Researcher: The target is the protein-export chaperone SecB from Bacillota: MKPSNFQFVNPYLEELYFVENHNFDANQTEFEMQNSFNVQTKRSKDDNRAKVELTLEINMDNEKAPFKLRIKVSSDFKWENLDGKTLESLLKFNAPALLLGYMRPIVANITNSSKFPVYNLPFINFTE

The starting nanobody, numbered sequentially along its chain, is: DVQLVESGGGLVQAGGSLRVSCAASGRTLNNYTVGWFRQAPGKEREFVAAIYFNKDLPYYADSVKGRFTISRDSAKNTVYLQMNSLKPEDTAVYYCAAGPANLGYSPRNEDNYNYWGQGTQVTVSS

The two are predicted to dock like this:
Amino acid sequence: MKPSNFQFVNPYLEELYFVENHNFDANQTEFEMQNSFNVQTKRSKDDNRAKVELTLEINMDNEKAPFKLRIKVSSDFKWENLDGKTLESLLKFNAPALLLGYMRPIVANITNSSKFPVYNLPFINFTE
Amino acid sequence: DVQLVESGGGLVQAGGSLRVSCAASGRTLNNYTVGWFRQAPGKEREFVAAIYFNKDLPYYADSVKGRFTISRDSAKNTVYLQMNSLKPEDTAVYYCAAGPANLGYSPRNEDNYNYWGQGTQVTVSS
């Protein structure tokens, strides 16, 4: 097994925001966790490099939820000898999937450190 | 595996009270959501109440809110359902269930529960 022509460079946590809803009513009927993902890609004009940013917002517009959470994980990516169609697919789908892998344990640890049960992110289909 | 055994069911007059218990063995309930569901004859099984065991965080169906109280005893690995102001429509077999404690899994959805007790009959006479 050999390394890909498409590689990441040191993923890192760029933003983290977590605030408990002090007005949360545990006796209310029900709420659903609301996830919103955003992927941004900033391609270098001078070489085969791009920065990909994955932002997750949980419950940001839901005043009945137990907490609000925003997290951004980012990395540079670099490549060699890729056609444009292959590169576009890797940046749109594979890069954010890798960043999500770094994000999952952070979200689990933060939510489990609260007074609420852990939130483990579901599988995410980046093709949509 | 978690084994769940319900107890405390019986016959009670309308307006009365009853406490049912769900004792767990095999594993501690610390990382589980424990739920109560009920099924009346000829009806679908419905959610009653649930608790995130290690967070002591309860949830209730609208039909029982204010009348029923779910609680837990960590030392006994047991969940209780205190049922007050009982009505004839509360008559059912009450089932205890356990599933993973995760905010992504609604405690109201029976499909999120992996382990089920055999049930205990509660009958409320008018």

Modeller: All structures and binding changes here are computational predictions rather than experimental observations.

Researcher: The first variant changes the binder's P to A at position 58, in CDR2, where proline grazes target A26 and N27. What happens?

Modeller: Predicted stability is essentially unchanged, so the starting design remains the reference. Alanine still brushes target A26, while binder K65 loses its hydrogen bond to the backbone of target N27. The proline ring seems dispensable.

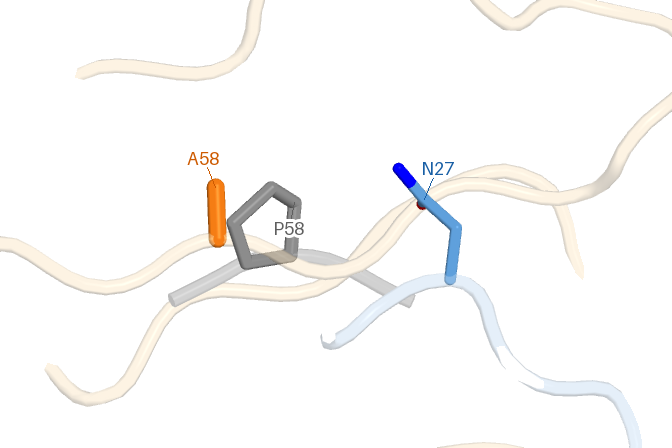
P to A at binder position 58 beside target N27, with the old side chain gray, the new one orange and target residues blue. Here and below, any dashes link polar atoms that lie close in one sampled model; the discussion ignores those that don't recur across predictions.

Researcher: What about Y to W at position 52? This CDR2 tyrosine rests against target P117.

Modeller: The substitution is predicted to neither stabilize nor destabilize the complex appreciably, and it is not kept. Tryptophan also lies against target P117, although binder N102 loses a hydrogen bond to the backbone of target N120. Aromatic faces pair well with proline rings, and either side chain may supply one.

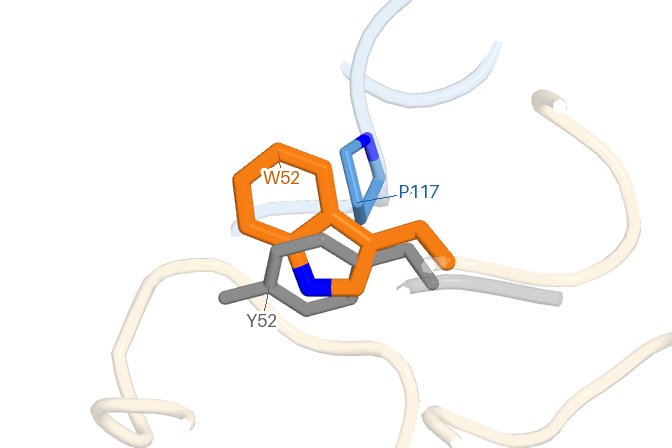
Y to W at binder position 52, with target P117.

Researcher: In CDR3, take L to Y at position 103. Leucine sits against target M33, F67, P117 and Y119, with a main-chain hydrogen bond to V118.

Modeller: This is predicted to stabilize the complex, and the variant becomes the reference. Tyrosine keeps those contacts except F67, and adds target F31, P66 and F116. Binder L57 now meets target P117 and binder N102 meets target N120, while framework residues Y60 and K65 let go of target N27. The larger ring probably fills this hydrophobic patch more fully.

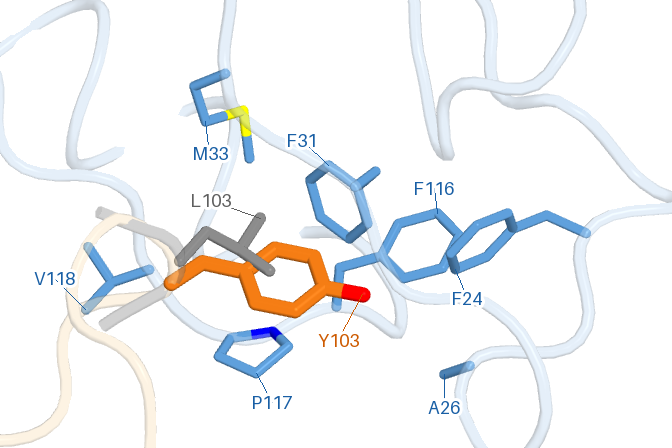
L to Y at binder position 103, among target residues including F31, M33, F116 and P117.

Researcher: How does N to M at position 54 fare? That CDR2 asparagine only skims N112, in a target helix.

Modeller: It is predicted to destabilize the complex, so asparagine stays. Methionine makes no closer contact with target N112. Exposing a greasy side chain may carry a cost, but the contacts do not explain the result.

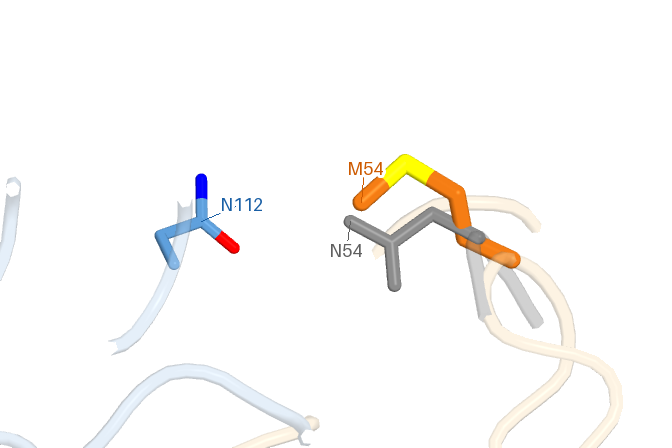
N to M at binder position 54, near target N112.

Researcher: Consider R to Y at position 108, in CDR3. Arginine lies along target E30 and forms a salt bridge with it.

Modeller: Tyrosine is predicted to destabilize the complex greatly, and the reference stands. The variant has no reliably placed binding arrangement, so its contacts are uncertain. A neutral ring cannot replace the charge pairing, which is a plausible cause.

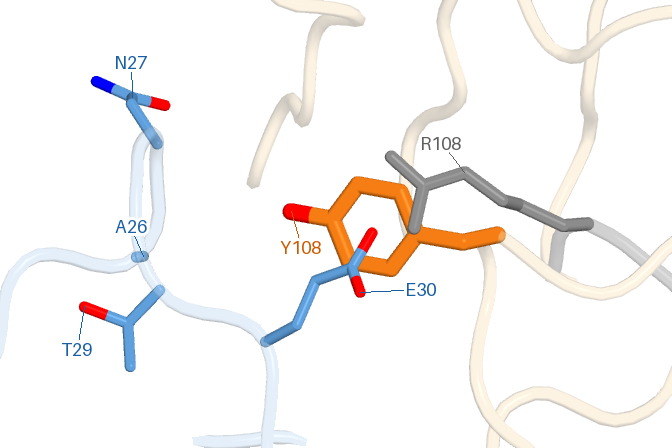
R to Y at binder position 108, with target A26, N27, T29 and E30.

Researcher: And Y to V at position 52, where the binder's ring leans on target P117?

Modeller: A large destabilization is predicted, so tyrosine is retained. No dependable bound structure emerges. Since tryptophan is tolerated, short, branched valine probably lacks the reach and flat surface to cover the proline.

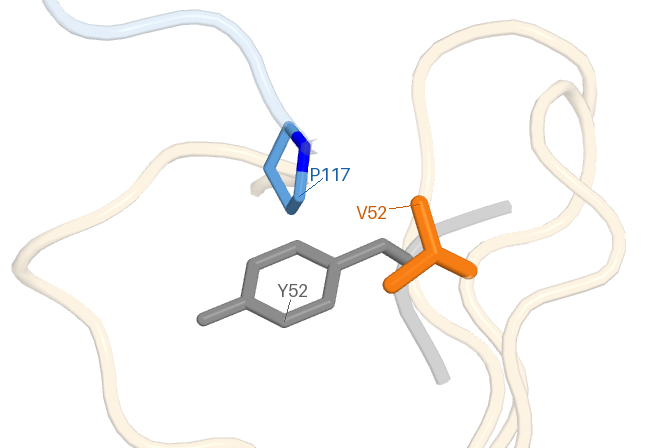
Y to V at binder position 52, with target P117.

Researcher: What follows from S to K at position 106? This CDR3 serine has no consistent contact with the target.

Modeller: Lysine is predicted to stabilize the complex, and it joins Y103 in the reference. It makes only glancing contact with target E30 and E32. Both are acidic, so the gain may come from electrostatic attraction, which does not require tight packing.

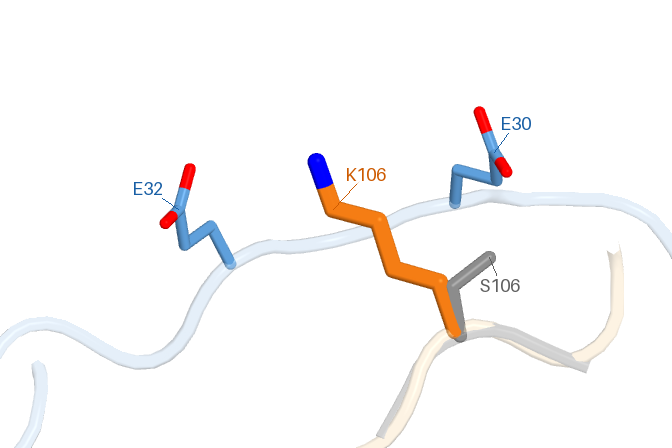
S to K at binder position 106, with target E30 and E32.

Researcher: Suppose the binder has Y to R at position 52, again replacing the ring against target P117.

Modeller: That is predicted to destabilize the complex severely and is not carried forward. The binder cannot be positioned with confidence. Arginine has ample length, so taken with valine and tryptophan, it suggests that an uncharged aromatic face matters more than reach alone.

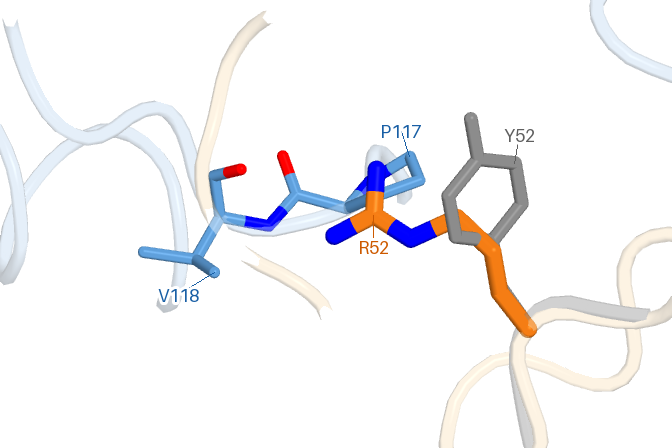
Y to R at binder position 52, overlaid on the earlier design's pose, with target P117 and V118.

Researcher: What about P to K at position 58? In the reference, the binder's proline lightly touches target A26, N27 and Q28.

Modeller: The variant is predicted to stabilize the complex, so the reference now carries K58, Y103 and K106. The backbone of K58 hydrogen-bonds to target N27 and to the backbone of target Q28. Binder Y59 gains a hydrogen bond to the backbone of target A26, and binder Y103 gains packing against target F67 and Y119.

Researcher: Why would a new side chain alter backbone bonds?

Modeller: Proline restricts the backbone and lacks an amide hydrogen, so replacing it may let CDR2 align with the target loop. Yet alanine gives no predicted gain in the starting design. Lysine itself, or the substitutions adopted in between, probably contributes too.

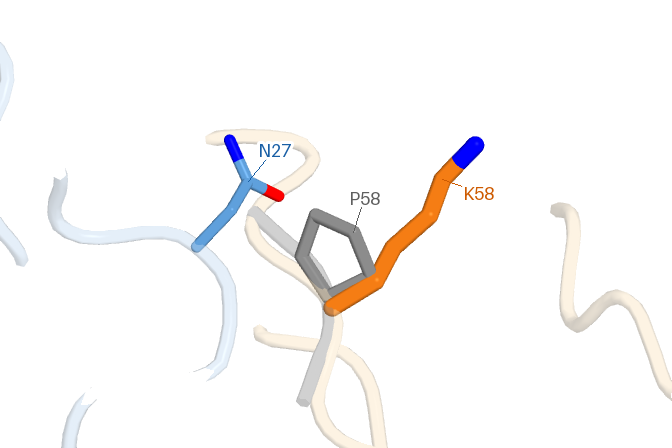
P to K at binder position 58, beside target N27.

Researcher: Take Y to D at position 103. The binder's tyrosine now nestles among target M33, P66, F67, F116, P117 and Y119, its backbone bonded to that of V118.

Modeller: Aspartate is predicted to destabilize the complex strongly, leaving the reference as it is. It only brushes target Y119, and the backbone bond disappears. Binder N102 loses its hold on target N120, and binder K106 its packing against target E30. Binder Y105 picks up target F31 and M33, apparently without compensating. A small, charged group is probably ill suited to this hydrophobic patch.

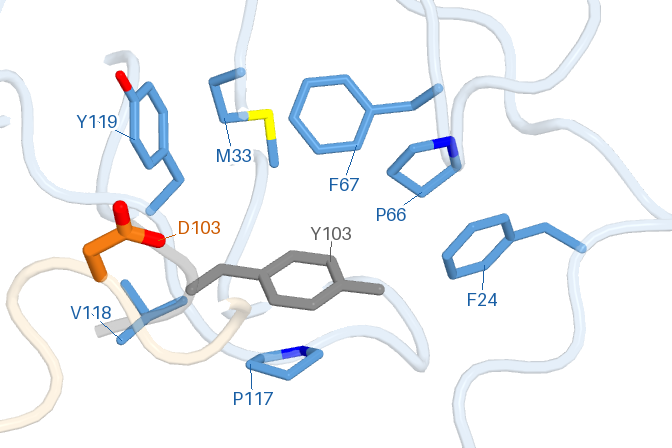
Y to D at binder position 103, among target residues including M33, P66, F67 and Y119.

Researcher: And Y to L at position 103, restoring the binder's original residue in that same patch?

Modeller: The prediction is a much less stable complex, so tyrosine stays. Leucine keeps the backbone bond and contacts target M33, F67, P117 and Y119, but misses P66 and F116. Binder K58 and Y59 lose their hydrogen bonds to target N27 and A26, respectively, and binder K106 stops packing against target E30. Hydrophobicity alone seems insufficient, and the ring may help seat neighbouring parts of the interface.

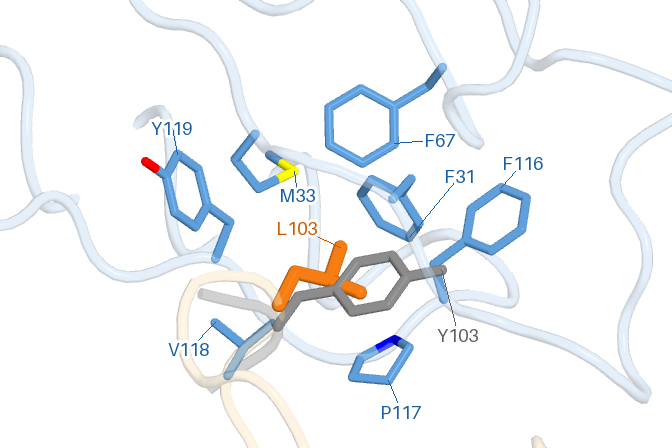
Y to L at binder position 103, among target residues including M33, F67, F116 and P117.

Researcher: In CDR2, what does Y to I at position 59 do? Tyrosine hydrogen-bonds to the backbone of target A26 and lies against Q28 and T29.

Modeller: It is predicted to destabilize the complex substantially and is set aside. The bound arrangement is too uncertain to describe. Isoleucine has neither the hydroxyl nor the flat ring, so it may forfeit both interactions.

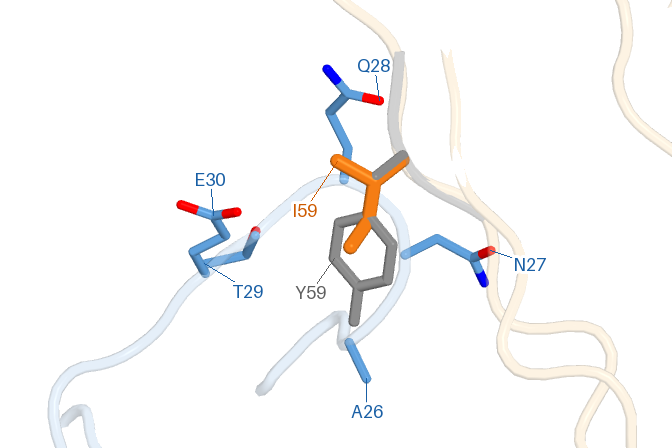
Y to I at binder position 59, overlaid on the earlier design's pose, with target A26 through E30.

Researcher: How about Y to S at position 59, facing the same target A26, Q28 and T29?

Modeller: Serine is also predicted to destabilize the complex greatly, so the reference holds. It merely grazes target T29, and the backbone bonds from binder K58 to target N27 and Q28, and from binder Y60 to target Q28, vanish. A hydroxyl apparently needs the ring to carry it into position and support the loop.

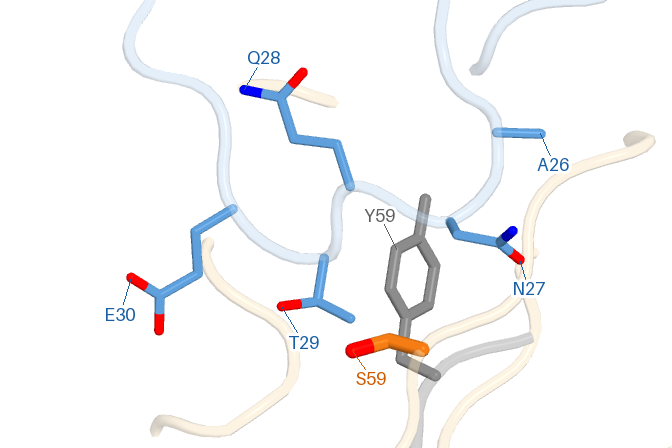
Y to S at binder position 59, with target A26 through E30.

Researcher: Consider Y to W at position 103, where the binder's tyrosine contacts target M33, P66, F67 and F116 through Y119.

Modeller: A large destabilization is predicted, and tyrosine is kept. Tryptophan retains most contacts, including the backbone bond, and adds target F24 and F31. However, it loses target Y119, and binder K106 loses the salt bridge it makes with target E32 in the reference. The bulkier ring may shift CDR3, though the contacts do not fully explain so large an effect.

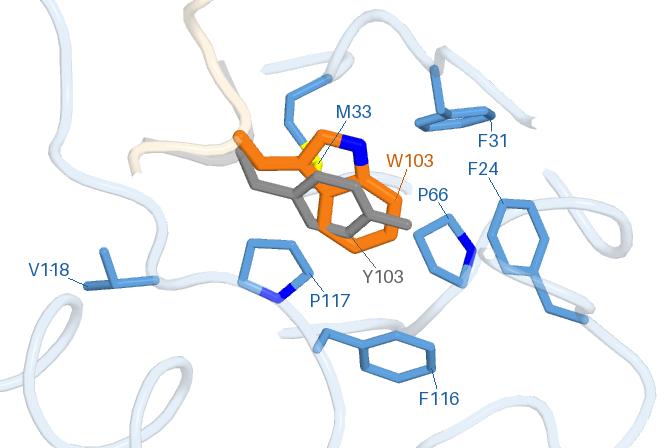
Y to W at binder position 103, among target residues including F24, F31, M33 and F116.

Researcher: What happens with D to Y at position 56? This CDR2 aspartate has only slight contact with target N27.

Modeller: The complex is predicted to be sharply destabilized, so aspartate remains. The variant yields no trustworthy placement on the target. Aspartate might shape the loop, or tyrosine might crowd it, but such a faint contact cannot settle the reason.

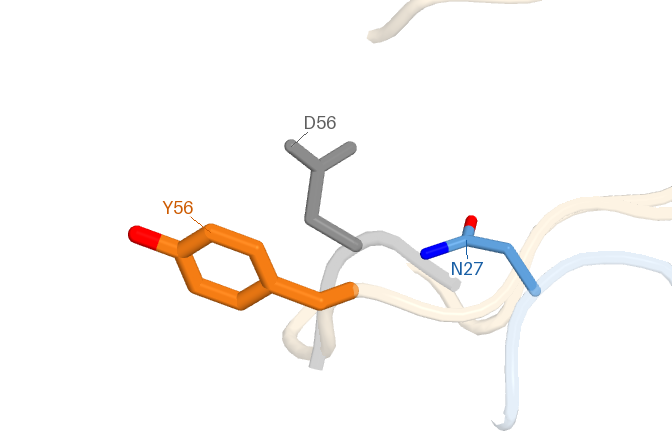
D to Y at binder position 56, overlaid on the earlier design's pose, with target N27.

Researcher: And A to G at position 101, where the CDR3 alanine skims target V118 and N120?

Modeller: Glycine is predicted to destabilize the complex heavily and is not adopted. Its contacts remain light, now with target P117 and V118, and explain little. Extra flexibility may unsettle the stretch that presents binder N102 and Y103.

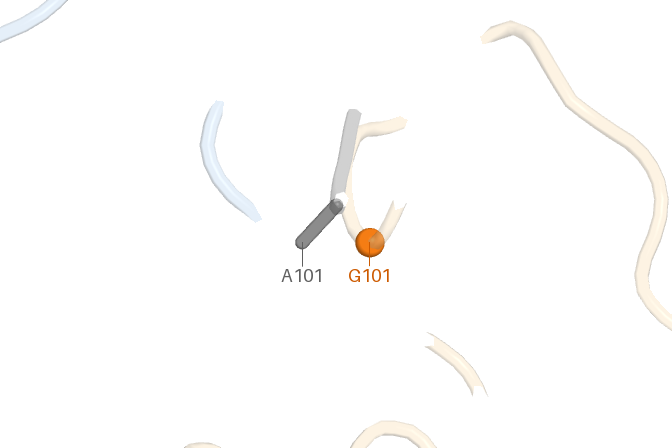
A to G at binder position 101, with no target residue near enough to be drawn.

Researcher: Which design comes out best overall?

Modeller: It combines P to K at position 58, L to Y at position 103 and S to K at position 106. Together these are predicted to stabilize the complex greatly relative to the start, with moderate confidence in the modelled interface.

Its sequence is: DVQLVESGGGLVQAGGSLRVSCAASGRTLNNYTVGWFRQAPGKEREFVAAIYFNKDLKYYADSVKGRFTISRDSAKNTVYLQMNSLKPEDTAVYYCAAGPANYGYKPRNEDNYNYWGQGTQVTVSS

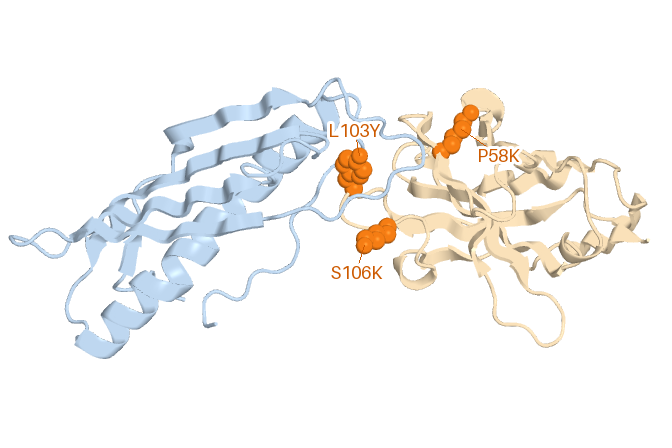
The whole final complex, with the target pale blue, the binder pale orange and the side chains that differ from the start as orange spheres.

Researcher: What does this target want from a binder?

Modeller: The predictions favor aromatic side chains fitted to a surface made mostly of loops. Binder position 103 prefers tyrosine in the hydrophobic patch, position 52 takes tyrosine or tryptophan against target P117, and position 59 prefers tyrosine along target A26 to T29. They also favor positive charges at binder positions 106 and 108, near target E30 and E32, and lysine at 58, whose backbone pairs with the target loop. Binder K55 and N102 add hydrogen bonds to the target backbone, though no substitution tests them.

The predictions argue against removing the binder's rings at 52 and 59, putting leucine, aspartate or tryptophan at 103, or trading R108 for a neutral ring. They also favor keeping binder N54, D56 and A101, since a residue with little target contact is not necessarily free to change.